# Side-chain swaps in a minibinder against a PadR-family regulator

The target is a transcription regulator PadR N-terminal domain-containing protein, and the sequence shown may be a single domain of it. The binder is a 66-residue minibinder. Every structure and every effect on binding described here is computed, not measured.

Target sequence: MAIQYGGVILDLCVLALVEKEDTYGYKLTHDVKQTLNVSESTLYPVLRRLTKEQYLSTYDRPFDGRNRRYYQITDKGKIRLRNLKTEWKQYTQKVEDIIRGNQK

Starting binder: SNESYDARSYRRFKPRVDAADAVEARPGGKVTEEDLARLRALTKYDFPEDYKLFFTDKLALLKARL

Predicted complex (target, then binder):
């Protein structure tokens, strides 16, 4: 993969996955890594920052004799995700216009 | 330097996660007891709880590949 991914794309991916289903940190970063060529070490700070900024919240569940931390999207996070989806749509349309030579 | 707690925690977290990723990415997927012993030693650093929970899940997955 030659395309590099920026912070806005990572925020979008993390929020979209958590909105679909509450999940835990390793599973989330693993799922994004499998789809995109991005390391878990790059993804985990995104998850941590989105939680600090209250786009995500956490709760803990026991699992196999240990604690597992789940992330859940907040109402603030849902608003952020909607805005990011709009920005992504606008960005990709502009790039497609350049690629096809269709400019206004 | 007046590096923030978050920046210091990440600076110590990144190389340890990258080491675990390198083991996970091996061709053939083979994980050895020596790999696990090394990764466990690396992750004993006194991290914030959320980093510790992340490492616990990752090491458990790798252990299943012994």
């Amino acid at each position: 993969m030659a395309i590099q991914y920026g912070g806005v794309i990572l925020d979008l991916c993390v929020l979209a996955l958590v909105e679909k289903e509450d999940t835990y940190g390793y599973k989330l970063t693993h799922d994004v890594k499998q789809t995109l060529n991005v390391s878990e070490s790059t993804l985990y700070p995104v998850l941590r920052r989105l939680t600090k900024e209250q786009y995500l919240s956490t709760y803990d569940r026991p699992f196999d004799g240990r604690n597992r931390r789940y992330y859940q999207i907040t109402d603030k996070g849902k608003i952020r995700l909607r805005n990011l989806k709009t920005e992504w749509k606008q960005y990709t349309q502009k790039v497609e216009d350049i690629i096809r030579g269709n400019q206004k | 330097s007046n590096e923030s707690y978050d920046a210091r925690s990440y600076r110590r977290f990144k190389p340890r996660v990258d080491a675990a990723d390198a083991v996970e990415a091996r061709p053939g997927g083979k994980v050895t007891e020596e790999d696990l012993a090394r990764l466990r030693a690396l992750t004993k650093y006194d991290f914030p709880e959320d980093y510790k929970l992340f490492f616990t899940d990752k090491l458990a997955l790798l252990k299943a590949r012994l």

The target's site combines helical residues, including Y26, K33, E40, S41, Y44, P45, R48 and K52, with strands carrying R66, N67, R68 and R69. It is a largely basic surface with exposed tyrosines, and the binder meets it with helices 1 and 3. Each step is compared with the incumbent, the best design so far.

## 1. L53E

In the predictions, L53E appears to compromise binding. The binder's L53, in helix 3, rests against target N67 and R69. Glutamate might seem a natural partner for arginine, but the variant cannot be placed reliably on the target, so its new contacts are unknown. The starting design remains the incumbent.

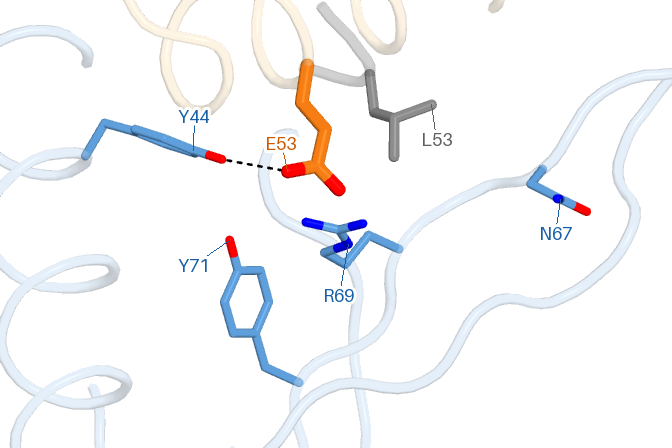
L53E near target Y44, N67, R69 and Y71, with the old side chain gray, the new one orange and the target's residues blue. Dashes in these pictures mark polar contacts in a single prediction; a bond that most other predictions lack is treated as absent in the text.

## 2. D6E and D57Y

With D6E and D57Y in place, predicted binding falls. Binder D6, in helix 1, forms salt bridges with target R48 and K52. Binder D57, in helix 3, does the same with target R66 and R68 while touching Y24 and Y26. One swap lengthens an acid and the other removes a charge, so either could disturb the pairing. No dependable complex emerges, neither swap can be blamed alone, and both are dropped.

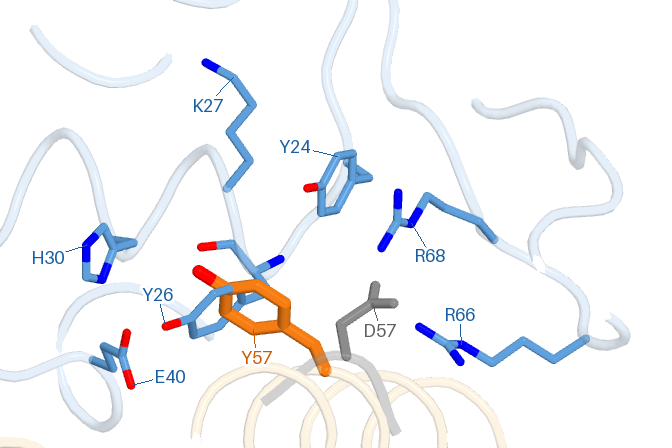
D57Y, with the variant laid onto the earlier design's pose, among target Y24, Y26, K27, H30, E40, R66 and R68.

## 3. D57P

Taken alone, D57P is predicted to bind less tightly than the incumbent. Proline cannot reproduce the aspartate's salt bridges to target R66 and R68. It also lacks the backbone NH that a helix uses for hydrogen bonding, so it may distort helix 3. Both reasons are inferences, since the variant's position on the target is uncertain.

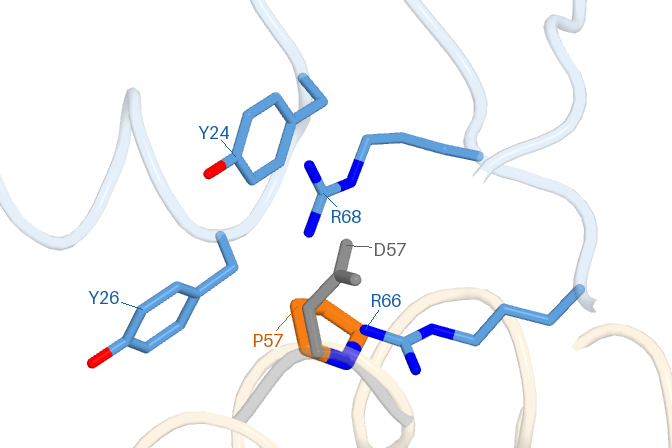
D57P, superimposed on the earlier design's pose, with target Y24, Y26, R66 and R68.

## 4. Y10N

If Y10N is introduced into the binder, binding is expected to weaken. Y10, in helix 1, hydrogen-bonds to the backbone of target S41 and lies against P45. Asparagine can also donate a hydrogen bond, though with a shorter reach. Without a trustworthy model of this complex, we cannot tell whether it does so here, and the incumbent keeps its tyrosine.

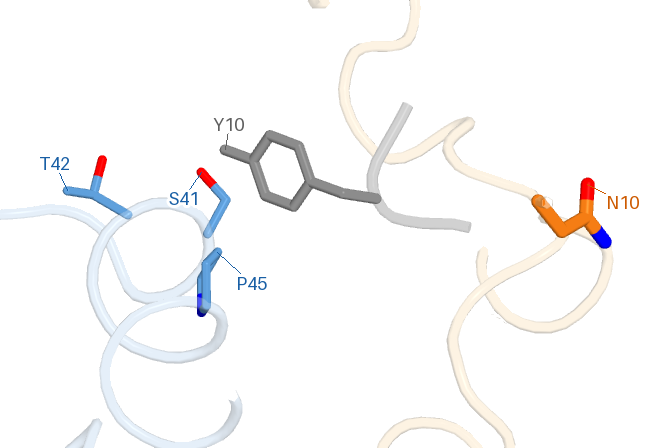
Y10N, overlaid on the earlier design's pose, beside target S41, T42 and P45.

## 5. Y51K

All told, the Y51K variant is modelled as binding more weakly. The binder's Y51, in helix 3, sits against target Y44 and R48. Lysine replaces a broad ring with a flexible, positively charged chain, probably a poor neighbour for arginine. The variant has no well-defined placement and is set aside.

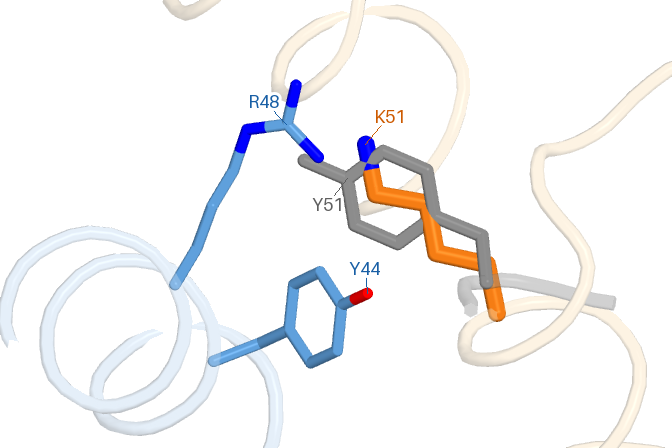
Y51K beside target Y44 and R48.

## 6. L53Y

For L53Y, predicted affinity is lower than the incumbent's. Tyrosine is bulkier and more rigid than leucine and may fit less easily against target N67 and R69, although the modelled complex is too uncertain to confirm this. The starting design stands.

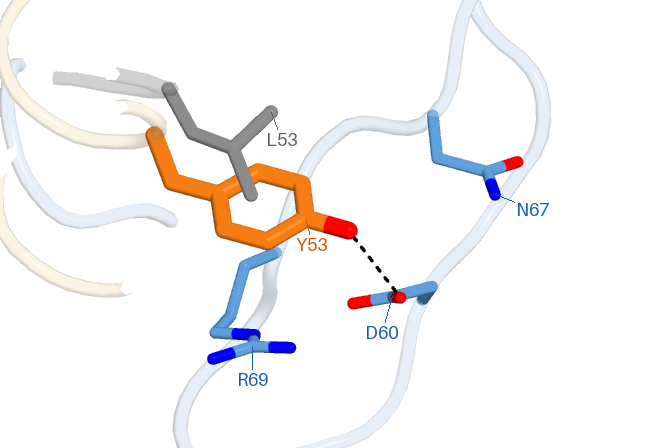
L53Y near target D60, N67 and R69.

## 7. L53E and L61E

By the computation, L53E together with L61E appears to boost binding. Binder position 53 still touches target R69 but loses N67. Position 61, further along helix 3, lies against target Y26 as either leucine or glutamate. Elsewhere, binder D6 loses its salt bridge to target K52, binder V17 its contact with target E40, and binder D18 its hydrogen bond to target S41.

These losses do not explain a gain, though extra negative charge may suit a basic site. Since L53E alone loses in step 1, L61E makes the difference, but whether it needs E53 beside it is untested. The double swap becomes the incumbent.

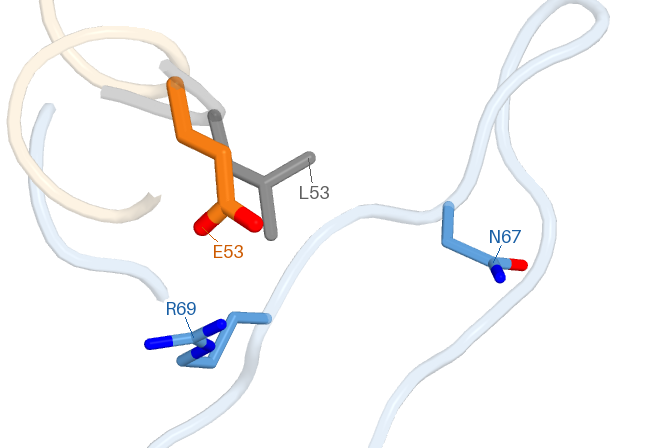
The L53E swap of this pair, with target N67 and R69.

## 8. R16F

With R16F in place, predicted binding rises sharply. Neither arginine nor phenylalanine at this helix 1 position keeps a persistent contact with the target, so the effect seems indirect. Binder V17 regains target E40, binder E53 reaches target R68, and binder K58 trades its salt bridge with target E40 for a hydrogen bond to Y26. Binder E24 is also no longer close to the like charge of target E40.

Phenylalanine may change how the binder's helices settle together, and removing a positive charge may help against a basic surface. The contacts establish neither idea. R16F is carried forward.

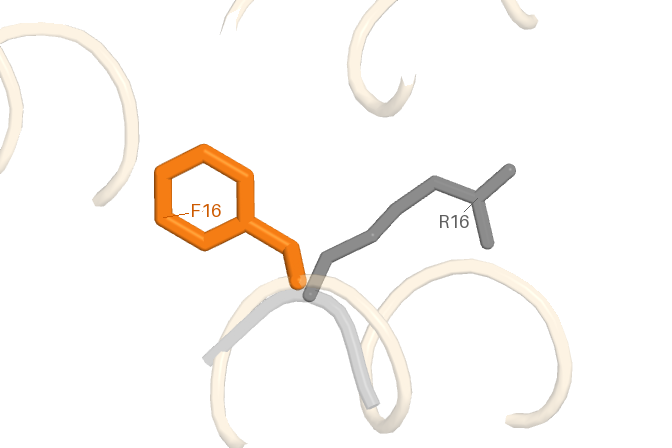
R16F, with no target residue close enough to be drawn.

## 9. F13A

On its own, F13A is predicted to bind far less tightly than the incumbent. The binder's F13 extends from helix 1 onto target S41 and Y44, whereas alanine makes no lasting contact. Binder K14 also loses target S41, and binder E53 loses target R68. The ring probably fills space that a methyl group cannot and helps seat the helix, so F13 stays.

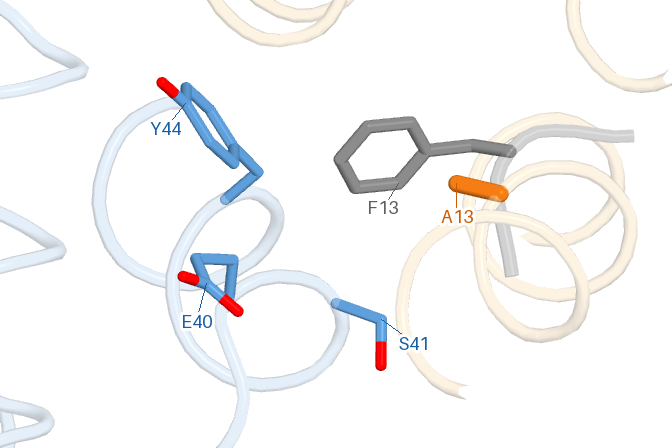
F13A facing target E40, S41 and Y44.

## 10. F13Y and K58Y

If F13Y and K58Y are introduced together, binding is expected to weaken greatly. The first adds a hydroxyl to the ring that meets target S41 and Y44. The second puts a bulky ring in place of the helix 3 lysine that touches and hydrogen-bonds to target Y26. Either could crowd the interface, but the variant yields no reliable arrangement and their effects cannot be separated. Neither is kept.

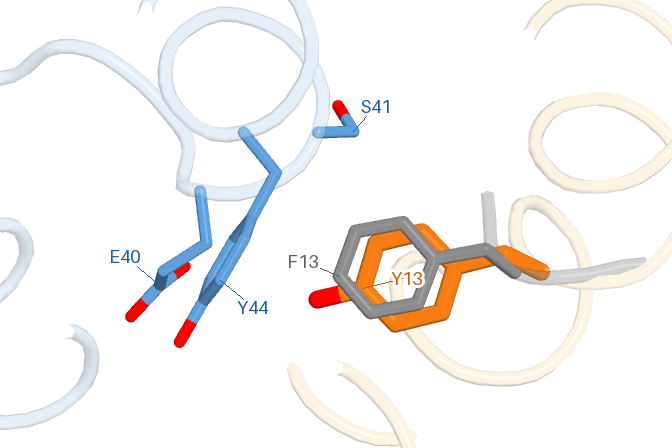
F13Y, with the variant laid onto the earlier design's pose, near target E40, S41 and Y44.

## 11. D57W

Overall, the D57W variant is computed to bind more weakly. Tryptophan keeps the contact with target Y26 and leans on F63 and R68, but gives up the aspartate's salt bridges to R66 and R68. Added packing apparently does not repay the lost charge pairing, a reading consistent with steps 2 and 3. The binder retains D57.

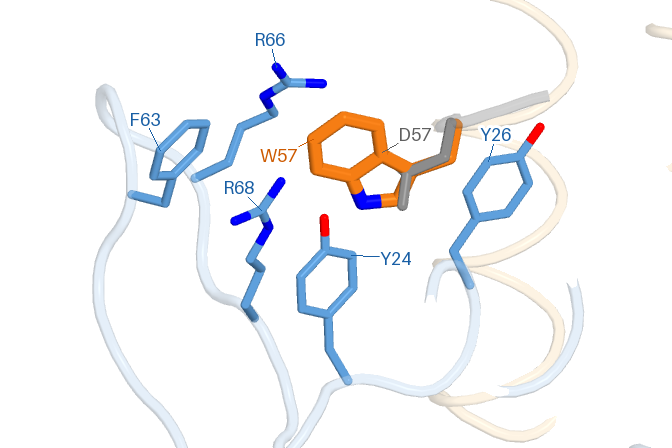
D57W among target Y24, Y26, F63, R66 and R68.

## 12. F54M

For F54M, predicted affinity drops below the incumbent's. The binder's F54, in helix 3, touches target Y26, E40 and Y44, while methionine reaches only the last two. Binder F13 gains a contact with target E40 and binder K58 a salt bridge to it, without making up the difference. A flat ring may span the two tyrosines better than a flexible chain does. F54 stays.

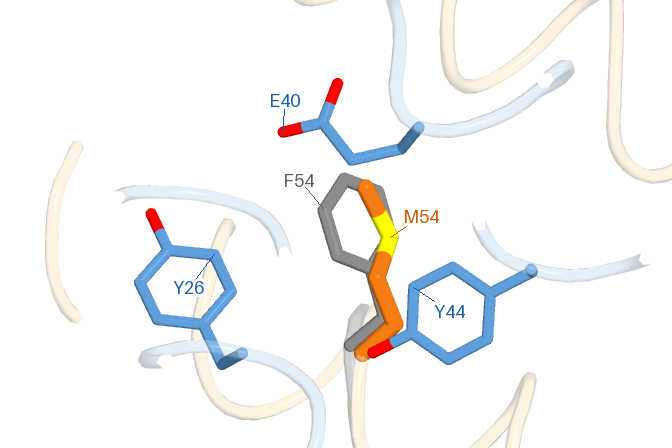
F54M with target Y26, E40 and Y44.

## 13. Y10N

In the predictions, Y10N on the present incumbent appears to boost binding. Asparagine preserves the hydrogen bond to the backbone of target S41 and the contact with P45, though not the tyrosine's packing against S41. Binder F13 gains target E40, while binder V17 and E53 lose target S41 and R68, respectively.

The same swap loses in step 4, before L53E, L61E and R16F are present. Perhaps those swaps position helix 1 so that a shorter donor fits, and in any case the result depends on the surrounding sequence. Y10N joins the incumbent.

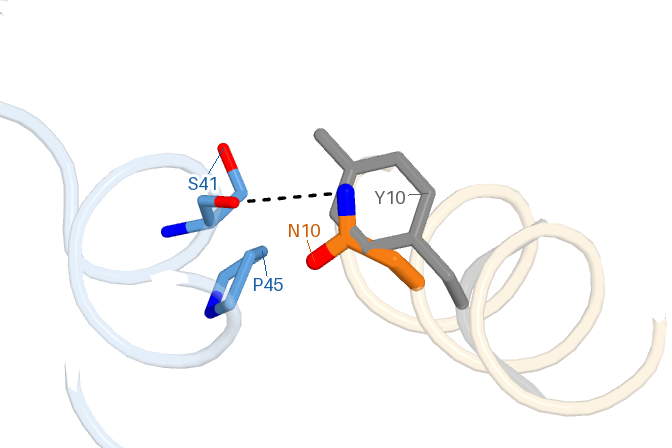
Y10N beside target S41 and P45.

## 14. Y51K

With Y51K in place, modelled binding falls, as in step 5. This time the new contacts can be read: packing against target Y44 and R48 disappears, and the lysine's positive charge sits near that arginine. Lost packing and repulsion probably both contribute, and the binder keeps Y51.

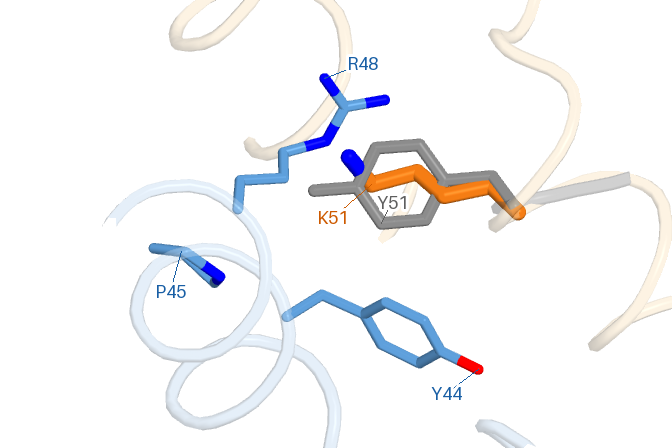
Y51K near target Y44, P45 and R48.

## 15. F54H

Taken alone, F54H is predicted to bind about as tightly as the incumbent. Histidine maintains the contacts with target Y26, E40 and Y44 and adds a hydrogen bond to Y44, while the binder's loop residue P48 loses touch with target R48. Set beside step 12, this suggests that a flat ring matters more here than hydrophobicity alone. With no clear gain, F54 remains.

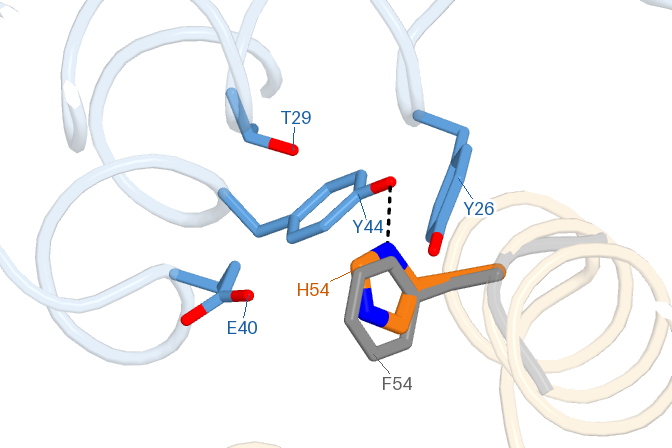
F54H among target Y26, T29, E40 and Y44.

## 16. E53P

If E53P is introduced, binding is expected to weaken. In the incumbent, E53 touches target R69 and hydrogen-bonds to its backbone. Proline keeps the contact but loses the bond, and may also strain helix 3.

Other contacts shift too. Binder D50 trades packing against target Y44 for a backbone hydrogen bond to it and settles against R48, and binder V17 regains target S41. Binder F13 loses target E40, and binder K58 loses its hydrogen bond to target Y26. The swap is dropped.

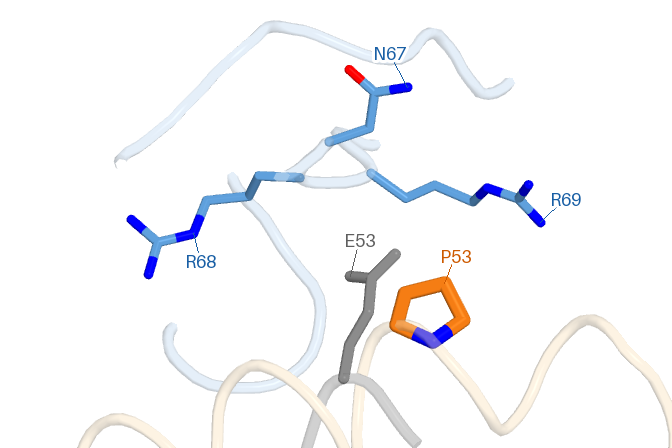
E53P beside target N67, R68 and R69.

## The final design and what the target wants

The best design overall comes from step 13 and carries Y10N, R16F, L53E and L61E. It is predicted to bind far better than the start, and its interface is modelled with confidence.

Final binder: SNESYDARSNRRFKPFVDAADAVEARPGGKVTEEDLARLRALTKYDFPEDYKEFFTDKLAELKARL

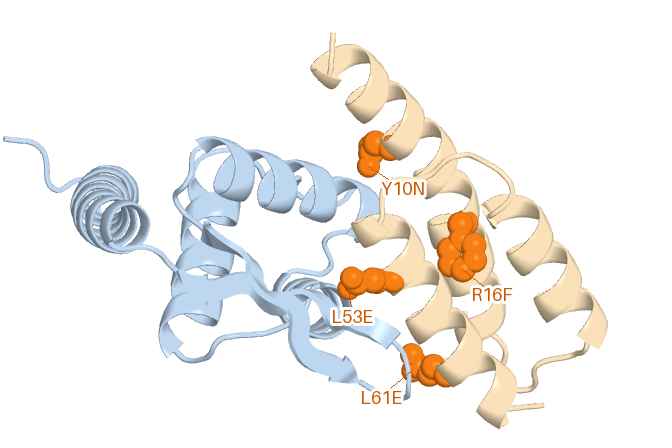
The whole final complex, with the target pale blue, the binder pale orange and the side chains that differ from the start as orange spheres.

The predictions favor aromatic binder residues around target Y44: phenylalanine at 13, tyrosine at 51 and a ring at 54 that also reaches target Y26, where histidine does about as well as phenylalanine. Around this core they favor acids facing the basic surface, particularly binder D57 against target R66 and R68. Binder D6, D21 and D50 also form salt bridges, though none is tested alone.

Other preferences depend on context. Glutamates at binder positions 53 and 61 are favored as a pair, and asparagine at 10 only with the other retained swaps present. Phenylalanine at 16 brings a large predicted gain without a steady hold on the target, so positions outside the interface deserve attention.

The predictions argue against shrinking binder position 13 to alanine, putting lysine at 51, replacing the ring at 54 with methionine, trading the charge at 57 for bulk, or placing proline at 53 or 57 in helix 3.